The starting design was a 91-residue helical minibinder set against a DUF2605 domain-containing protein from Cyanophyceae.

Target sequence: MNNSELLKQVLDPLLEDYHYWFDRSQELLESGPLEVISAADQSQLLAQVRDAQAELRAAESLYRLSENEVGIDPKLMAKWHRLLMACADLGLKYRQHRYPAE

Starting binder sequence: MDEDEFEEEVAEIVEEAMEELEEKLEEFLKNRPPEVRREIEELAEEVEELLRALARSKGLTPSSLKSLAKYYVANFVDEVDKIIRKADRNQ

Modelled complex:
């Protein structure tokens, strides 16, 4: 197996996961005021998620147009991961606030 | 999955990726000029930092974290190949 095939086997499912989790994060942030975060911070986080979704689509397009030969910058993927961690922490706080003891 | 089980699974994912990185690094440094070795070592240090950051992860599944760790190592290999090819052209 050449490195290009290895990158595809690893990268394709990872891109699917990033799309899924960003979409879920966007849905949460758009669902209304979460109360566990200021409205300004919530708006900023939503903007960051939307920017990341655009970055992901652009990077994925280049990856596909190059027939999987142009990879995605690992530092960019790490940035997206950190954003998803922030969204996951917010989601947990929101659930605990809304459904305490459940 | 409780927090302790998650932390243990993530630690194992990161440890396995670190071991693979070290094996690849050892192979790539053989018979390289000092400036090429330094370049490869600097890249490896960046990848090690990315892998250590994964150890502090939460909110994503272990499967996603494992894929990310594997991608970091695979990308390292691809970037080292570019360094070596550039060095061969410039000799």
């Amino acid at each position: 197996m050449n490195n290009s095939e290895l990158l595809k086997q690893v990268l394709d499912p990872l891109l699917e996961d990033y799309h899924y989790w960003f979409d879920r994060s966007q849905e949460l942030l758009e669902s209304g005021p979460l109360e566990v975060i200021s409205a300004a911070d919530q708006s900023q986080l939503l903007a960051q998620v939307r920017d990341a979704q655009a970055e992901l689509r652009a990077a994925e397009s280049l990856y596909r147009l190059s027939e999987n030969e142009v990879g995605i910058d690992p530092k960019l993927m790490a940035k997206w991961h950190r954003l998803l961690m922030a969204c996951a922490d917010l989601g947990l706080k929101y659930r605990q606030h809304r459904y305490p003891a459940e | 999955m409780d927090e302790d089980e998650f932390e243990e699974e993530v630690a194992e994912i990161v440890e396995e990726a670190m071991e693979e990185l070290e094996e690849k690094l050892e192979e790539f440094l053989k018979n390289r000029p000092p400036e090429v070795r330094r370049e490869i070592e600097e890249l490896a240090e960046e990848v090690e930092e990315l892998l250590r950051a994964l150890a502090r992860s939460k909110g994503l599944t272990p499967s996603s974290l494992k894929s990310l760790a594997k991608y970091y190592v695979a990308n390292f290999v691809d970037e080292v190949d570019k360094i070596i090819r550039k060095a061969d052209r410039n000799q």

All structures and outcomes described here came from computation, not from measurement.

The binder lay against the target mainly through its third helix. There, Ser67 and Leu68 rested on target Leu14, with Leu68 also reaching target Met77 and His81. Binder Tyr71 sat among target Leu7, Val10, Leu11 and Met77 and hydrogen-bonded to the backbone of target Ile72. Binder Tyr72 and Asn75 met target Pro74, while binder Lys70 and Asp78 touched target Val10 and Leu7, respectively. Binder Ser64 hydrogen-bonded to target Asp17. Outside this helix, the binder's loop residue Leu60 lay against target Trp21 and His81, and its second helix supplied a salt bridge from Glu46 to target Lys75.

The first candidate carried p.Leu54Ile, and its complex with the target was predicted to be more stable. Both leucine and isoleucine only grazed target His81 from the binder's second helix, but nearby binder Ser57 gained a hydrogen bond to that histidine. The benefit may therefore have been indirect, through a small adjustment of the adjoining loop. This candidate became the current lead.

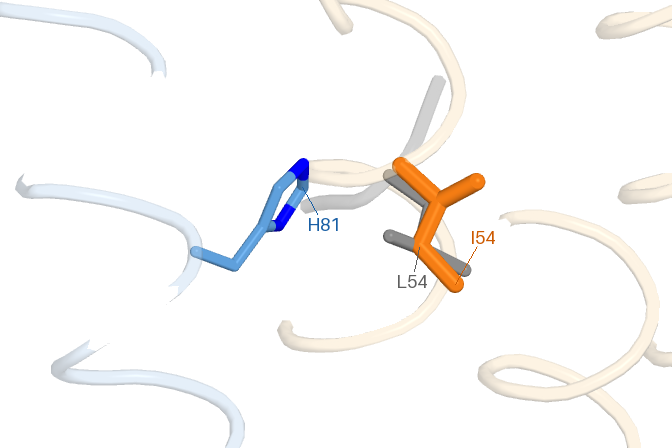
The p.Leu54Ile replacement beside target His81, with the old side chain in gray, the new one in orange and the target in blue. Here and below, any dashes link polar atoms that lie close in one sampled model; the description keeps to bonds found in a majority of the models.

The p.Tyr71Phe variant was predicted to bind the target far worse. The tyrosine had nestled against target Leu7, Val10, Leu11 and Ile72, and with phenylalanine the binder could not be placed reliably. Phenylalanine lacks the hydroxyl needed for the hydrogen bond to the target Ile72 backbone, which may have helped to position this particular design. The current lead kept its tyrosine.

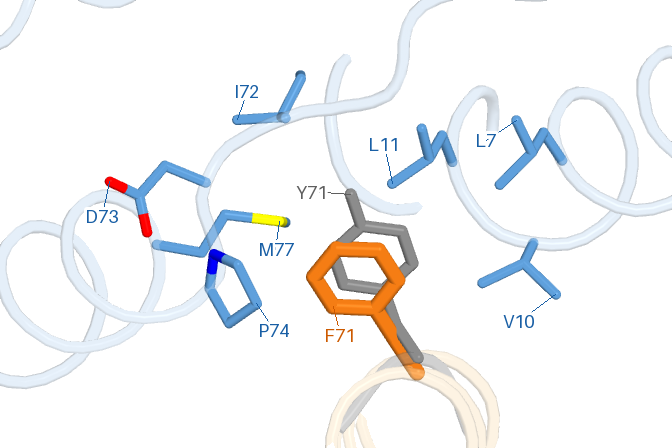
The p.Tyr71Phe replacement among target Leu7, Val10, Leu11 and Ile72.

Modeling suggested that, upon p.Asp78Lys, the binder retained about the same affinity. In the current lead, this third-helix aspartate had no consistent partner, and lysine merely brushed target Glu69. Opposite charges can attract, but so glancing an encounter probably offered little. The replacement was not kept.

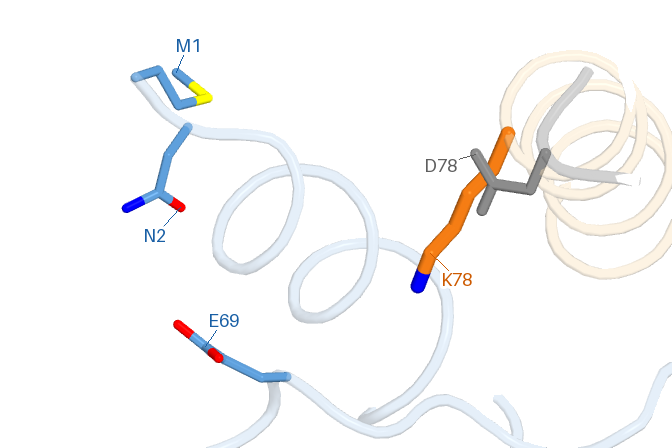
The p.Asp78Lys replacement with target Met1, Asn2 and Glu69.

For p.Leu60Trp together with p.Tyr71Leu, the predicted binding verdict was strongly unfavorable. Binder Leu60 had been resting on target Tyr18 and Trp21, and binder Tyr71 on the hydrophobic patch around target Leu7 and Leu11. The variant had no dependable bound arrangement. Extra bulk in the loop or loss of the aromatic ring and its hydroxyl could have been responsible, and both replacements were dropped.

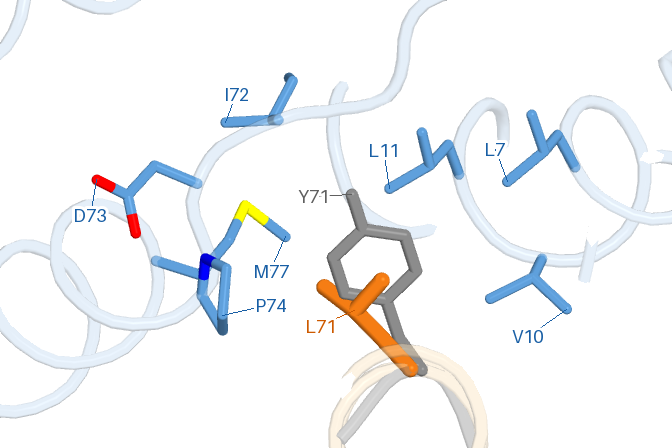
The p.Tyr71Leu replacement, superimposed on the earlier design's pose, near target Leu7, Val10, Leu11 and Ile72.

With p.Leu65Phe and p.Ser67Asn in the third helix, the complex was expected to be far less stable. Binder Leu65 had only skimmed target His81, and binder Ser67 had touched target Val10. Both new side chains were larger, so crowding was plausible, but no trustworthy docked structure emerged to show it or to separate their effects. The current lead stood.

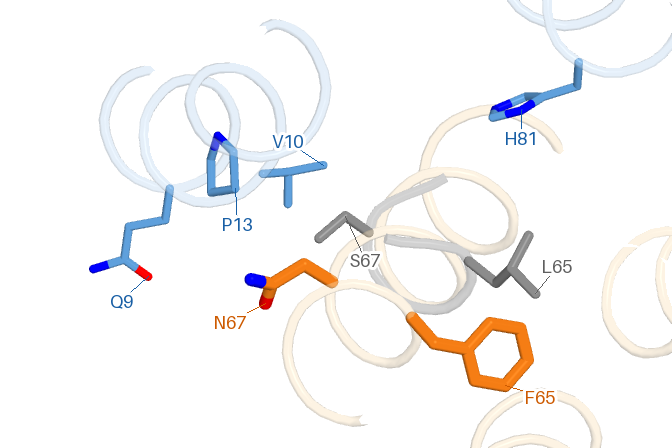
The p.Leu65Phe and p.Ser67Asn replacements with target Gln9, Val10, Pro13 and His81.

The p.Leu68Val variant bound far worse in the prediction and was discarded. Binder Leu68 had spanned target Leu14, Met77 and His81, whereas the valine variant found no convincing placement. Valine is also hydrophobic, but it is shorter and branches at the beta carbon, next to the backbone. It probably could not fill the same space.

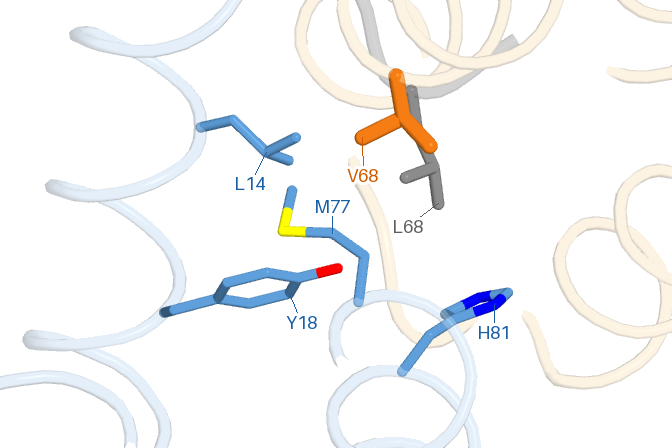
The p.Leu68Val replacement, overlaid on the earlier design's pose, with target Leu14, Tyr18, Met77 and His81.

Modeling indicated that, upon p.Ile54Tyr and p.Leu65Ile, the binder lost much of its affinity. Both original residues had made only marginal contact with target His81, yet the variant's position on the target became uncertain. Those light contacts did not explain the loss, though disturbed packing between the binder's own helices might. Neither replacement was carried forward.

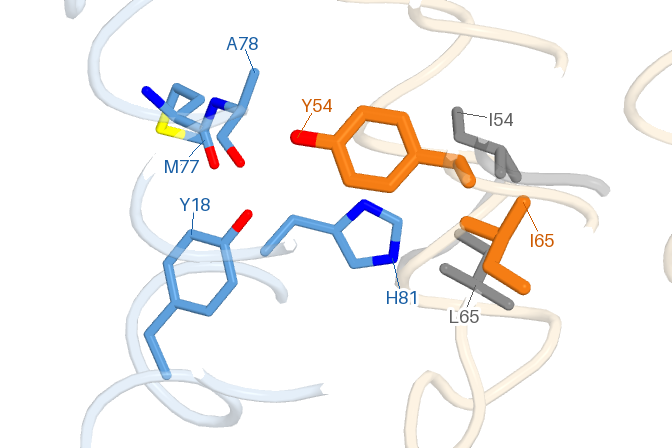
The p.Ile54Tyr and p.Leu65Ile replacements, placed on the earlier design's pose, near target Tyr18, Met77, Ala78 and His81.

For p.Asp4Glu with p.Ala74Ile, the computed binding verdict was favorable. Binder position 4, in the first helix, had no lasting contact with the target in either form. In the third helix, Ala74 had also lacked one, but isoleucine reached target Leu6 and Val10. Covering more hydrophobic surface was a plausible explanation, although neither replacement was tested alone. Both entered the current lead.

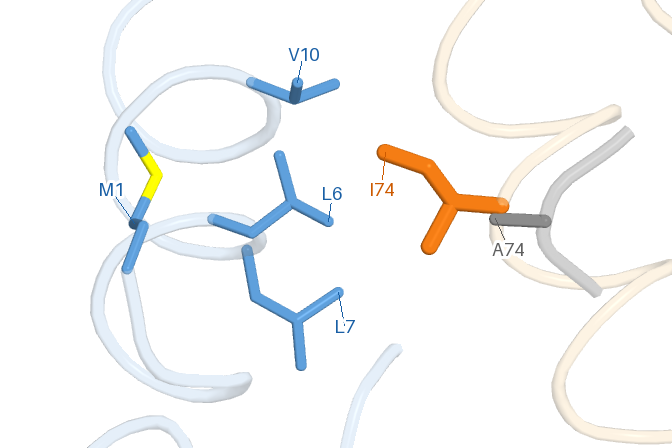
The p.Ala74Ile replacement with target Met1, Leu6, Leu7 and Val10.

Once the binder acquired p.Tyr72Phe, the complex was predicted to be much less stable. Binder Tyr72 had lain against target Pro74, a common pairing of an aromatic ring with proline. Phenylalanine preserved the ring, yet gave no reliable binding mode. This suggested a role for the hydroxyl, though the contacts did not reveal one. Tyrosine stayed.

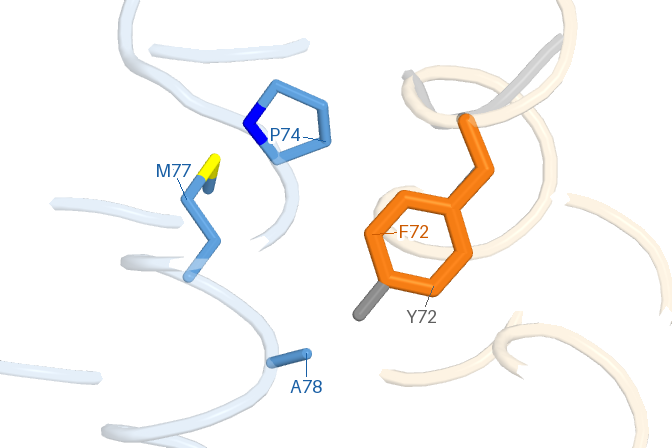
The p.Tyr72Phe replacement beside target Pro74, Met77 and Ala78.

The p.Leu68Ile variant was predicted to bind worse. Isoleucine held on to target Leu14 but lost target Met77 and His81. Binder Ser67 gained contact with target Leu14, while binder Ser64 and Leu65 lost their packing against target Asp17 and His81, respectively. Together with the valine result, this suggested that beta-branched side chains lacked the shape to span the site. The current lead kept leucine.

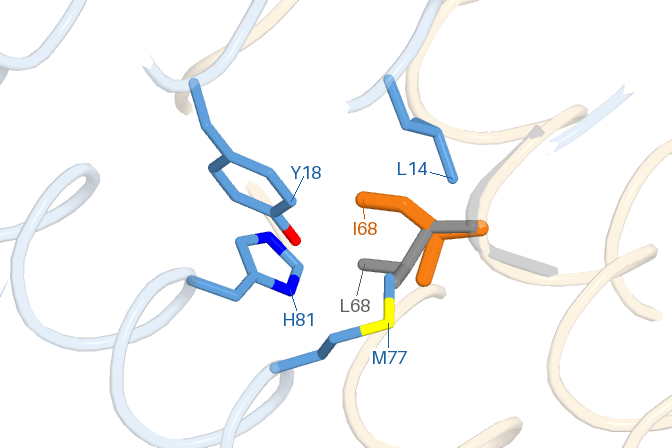
The p.Leu68Ile replacement among target Leu14, Tyr18, Met77 and His81.

Modeling suggested that p.Tyr72Ile cost the binder a great deal of affinity. Where tyrosine had covered target Pro74, the isoleucine variant could not be docked with any certainty, and it was set aside. Since neither an aromatic nor an aliphatic substitute had served, hydrophobicity alone seemed insufficient at binder position 72.

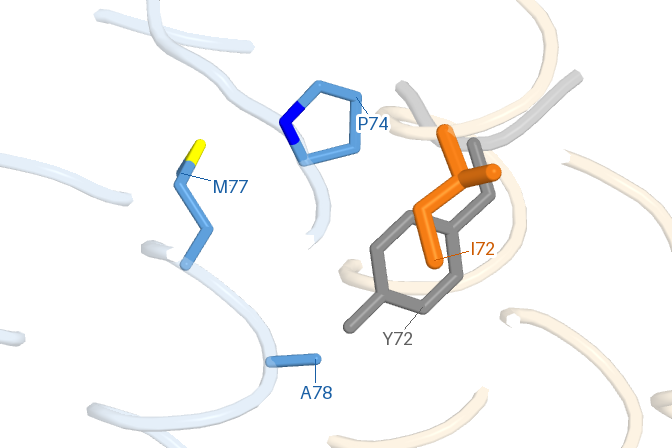
The p.Tyr72Ile replacement beside target Pro74, Met77 and Ala78.

For p.Ser57Thr in the binder's loop, the predicted verdict on binding was unfavorable. Threonine kept serine's hydrogen bond to target His81 and added packing against target His81 and Met85, while binder Ser67 picked up target Leu14. However, binder Leu60 and Leu65 both lost touch with target His81. The extra methyl group may have won its contacts at their expense. Serine was retained.

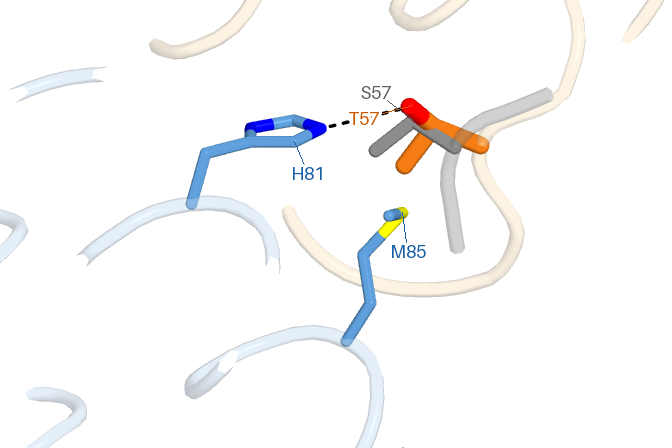
The p.Ser57Thr replacement with target His81 and Met85.

With p.Ala53Glu, the complex was computed to be far more stable. From the binder's second helix, alanine had scarcely reached target His81 and Met85. Glutamate lay along target Arg82 and formed a salt bridge with it. Its length and negative charge apparently turned a nearly idle position into a useful one, and this candidate became the current lead.

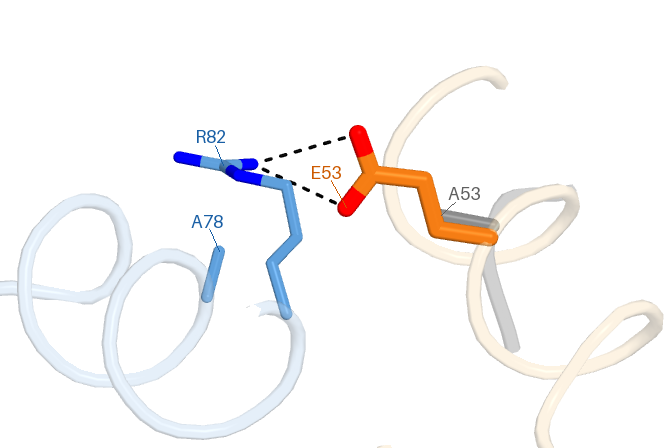
The p.Ala53Glu replacement with target Ala78 and Arg82.

The variant combining p.Lys58Arg and p.Tyr71Phe was predicted to bind better. In the binder's loop, Lys58 had only brushed target Met85, Ala88 and Asp89, whereas arginine formed a salt bridge with that aspartate. Binder Phe71 gave up target Val10 and Ile72, including the backbone hydrogen bond, but kept target Leu7, Leu11 and Met77 and added Pro74. Both replacements passed into the current lead.

Earlier, p.Tyr71Phe alone had been very costly in the prediction. The salt bridges and hydrophobic contacts added since then may have made the hydroxyl dispensable, but this pair could not show whether phenylalanine helped or was simply tolerated.

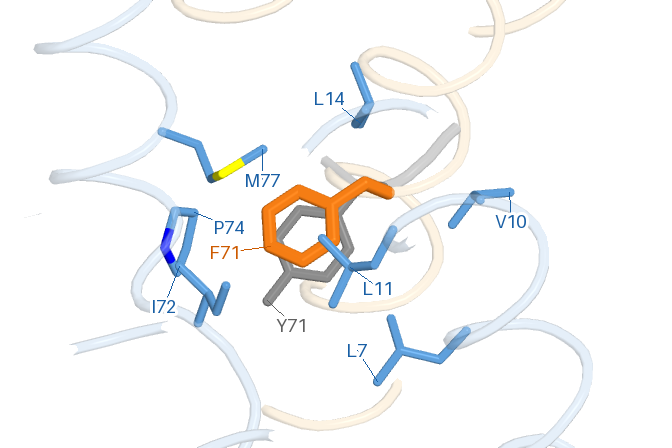
The p.Tyr71Phe replacement among target Leu7, Leu11, Pro74 and Met77.

Modeling suggested that, upon p.Leu60Ile, the binder lost affinity. Leucine at this loop position had been lying against target Tyr18 and His81, and isoleucine met target Met85 instead. Branching closer to the backbone may have steered the side chain away from the two rings. The current lead was unchanged.

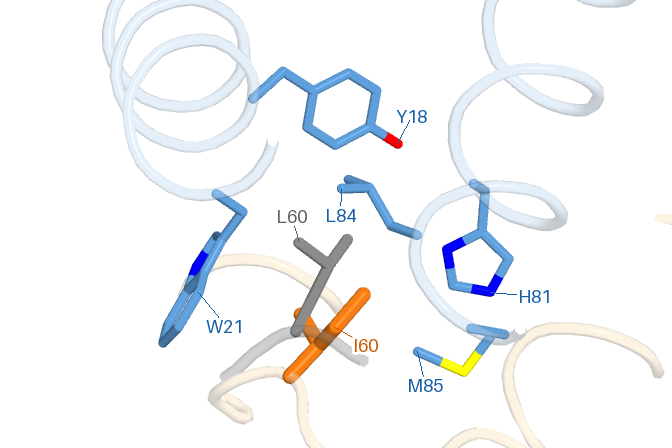
The p.Leu60Ile replacement with target Tyr18, Trp21, His81 and Met85.

For p.Ser67Leu, the computed binding verdict was neutral. Leucine preserved serine's contacts with target Val10 and Leu14 and added target Pro13, but binder Leu60 lost target Tyr18. The gain on the third helix and the loss in the loop may have roughly canceled. The replacement was not adopted.

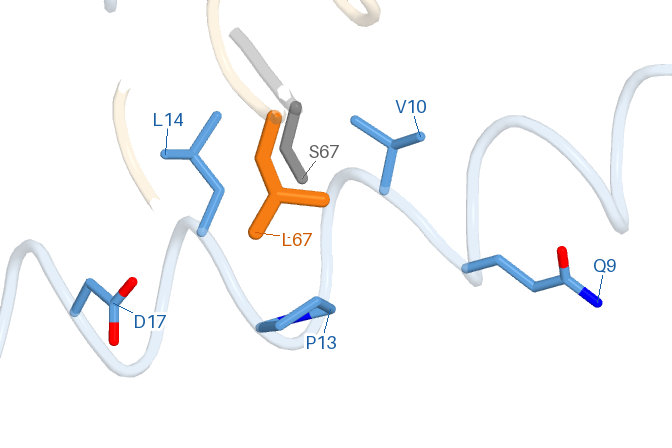
The p.Ser67Leu replacement with target Val10, Pro13 and Leu14.

Given p.Leu60Gln, the complex was expected to be about as stable as before. Glutamine exchanged leucine's packing against target Tyr18 and His81 for a hydrogen bond to that histidine, and binder Arg58 gained packing against target Asp89. Like leucine, glutamine is unbranched at the beta carbon, which may have let it stay within reach of the histidine. The current lead kept Leu60.

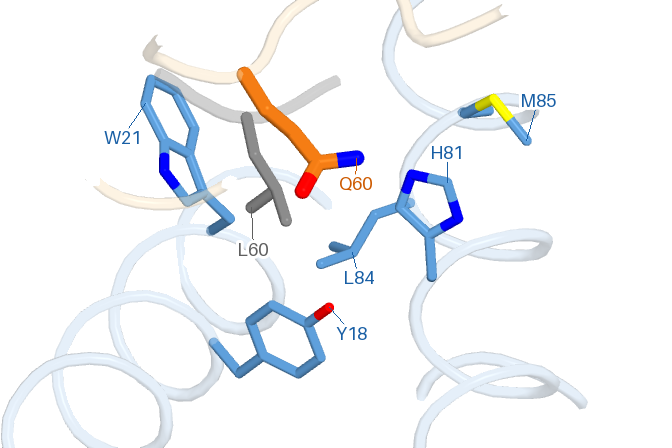
The p.Leu60Gln replacement with target Tyr18, Trp21 and His81.

The best design overall thus carried p.Asp4Glu, p.Ala53Glu, p.Leu54Ile, p.Lys58Arg, p.Tyr71Phe and p.Ala74Ile. It was predicted to bind far better than the starting design, and its interface was modeled with confidence.

Final binder sequence: MDEEEFEEEVAEIVEEAMEELEEKLEEFLKNRPPEVRREIEELAEEVEELLREIARSRGLTPSSLKSLAKFYVINFVDEVDKIIRKADRNQ

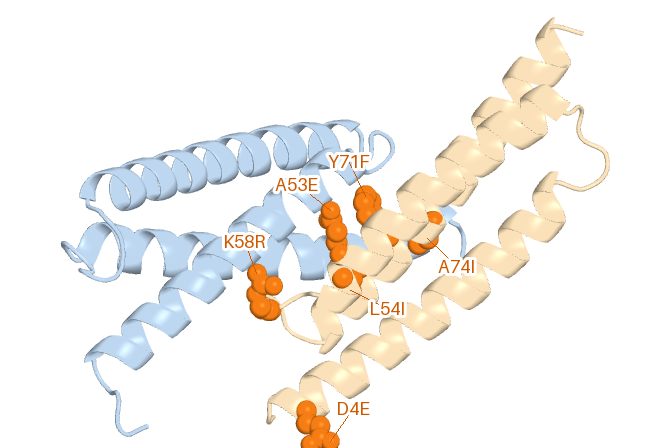
The whole final complex, with the target in pale blue, the binder in pale orange and the side chains that differ from the start as orange spheres.

For this target, the predictions favored a binder helix presenting a well-fitted hydrophobic face. That meant leucine at binder position 68 against target Leu14, Met77 and His81, an aromatic ring at 71 against target Leu7, Leu11 and Met77, and tyrosine at 72 against target Pro74. Isoleucine at 74 extended the face to target Leu6 and Val10. Around this core, they favored matched polar partners: binder Glu53 for target Arg82, binder Arg58 for target Asp89, and serines at binder positions 57 and 64 for target His81 and Asp17. Binder position 60 accepted leucine or glutamine, both of which reached target His81.

The predictions argued against beta-branched residues at binder positions 57, 60 and 68, against replacing binder Tyr72, and against removing the hydroxyl at 71 from a design that lacked the added supporting contacts.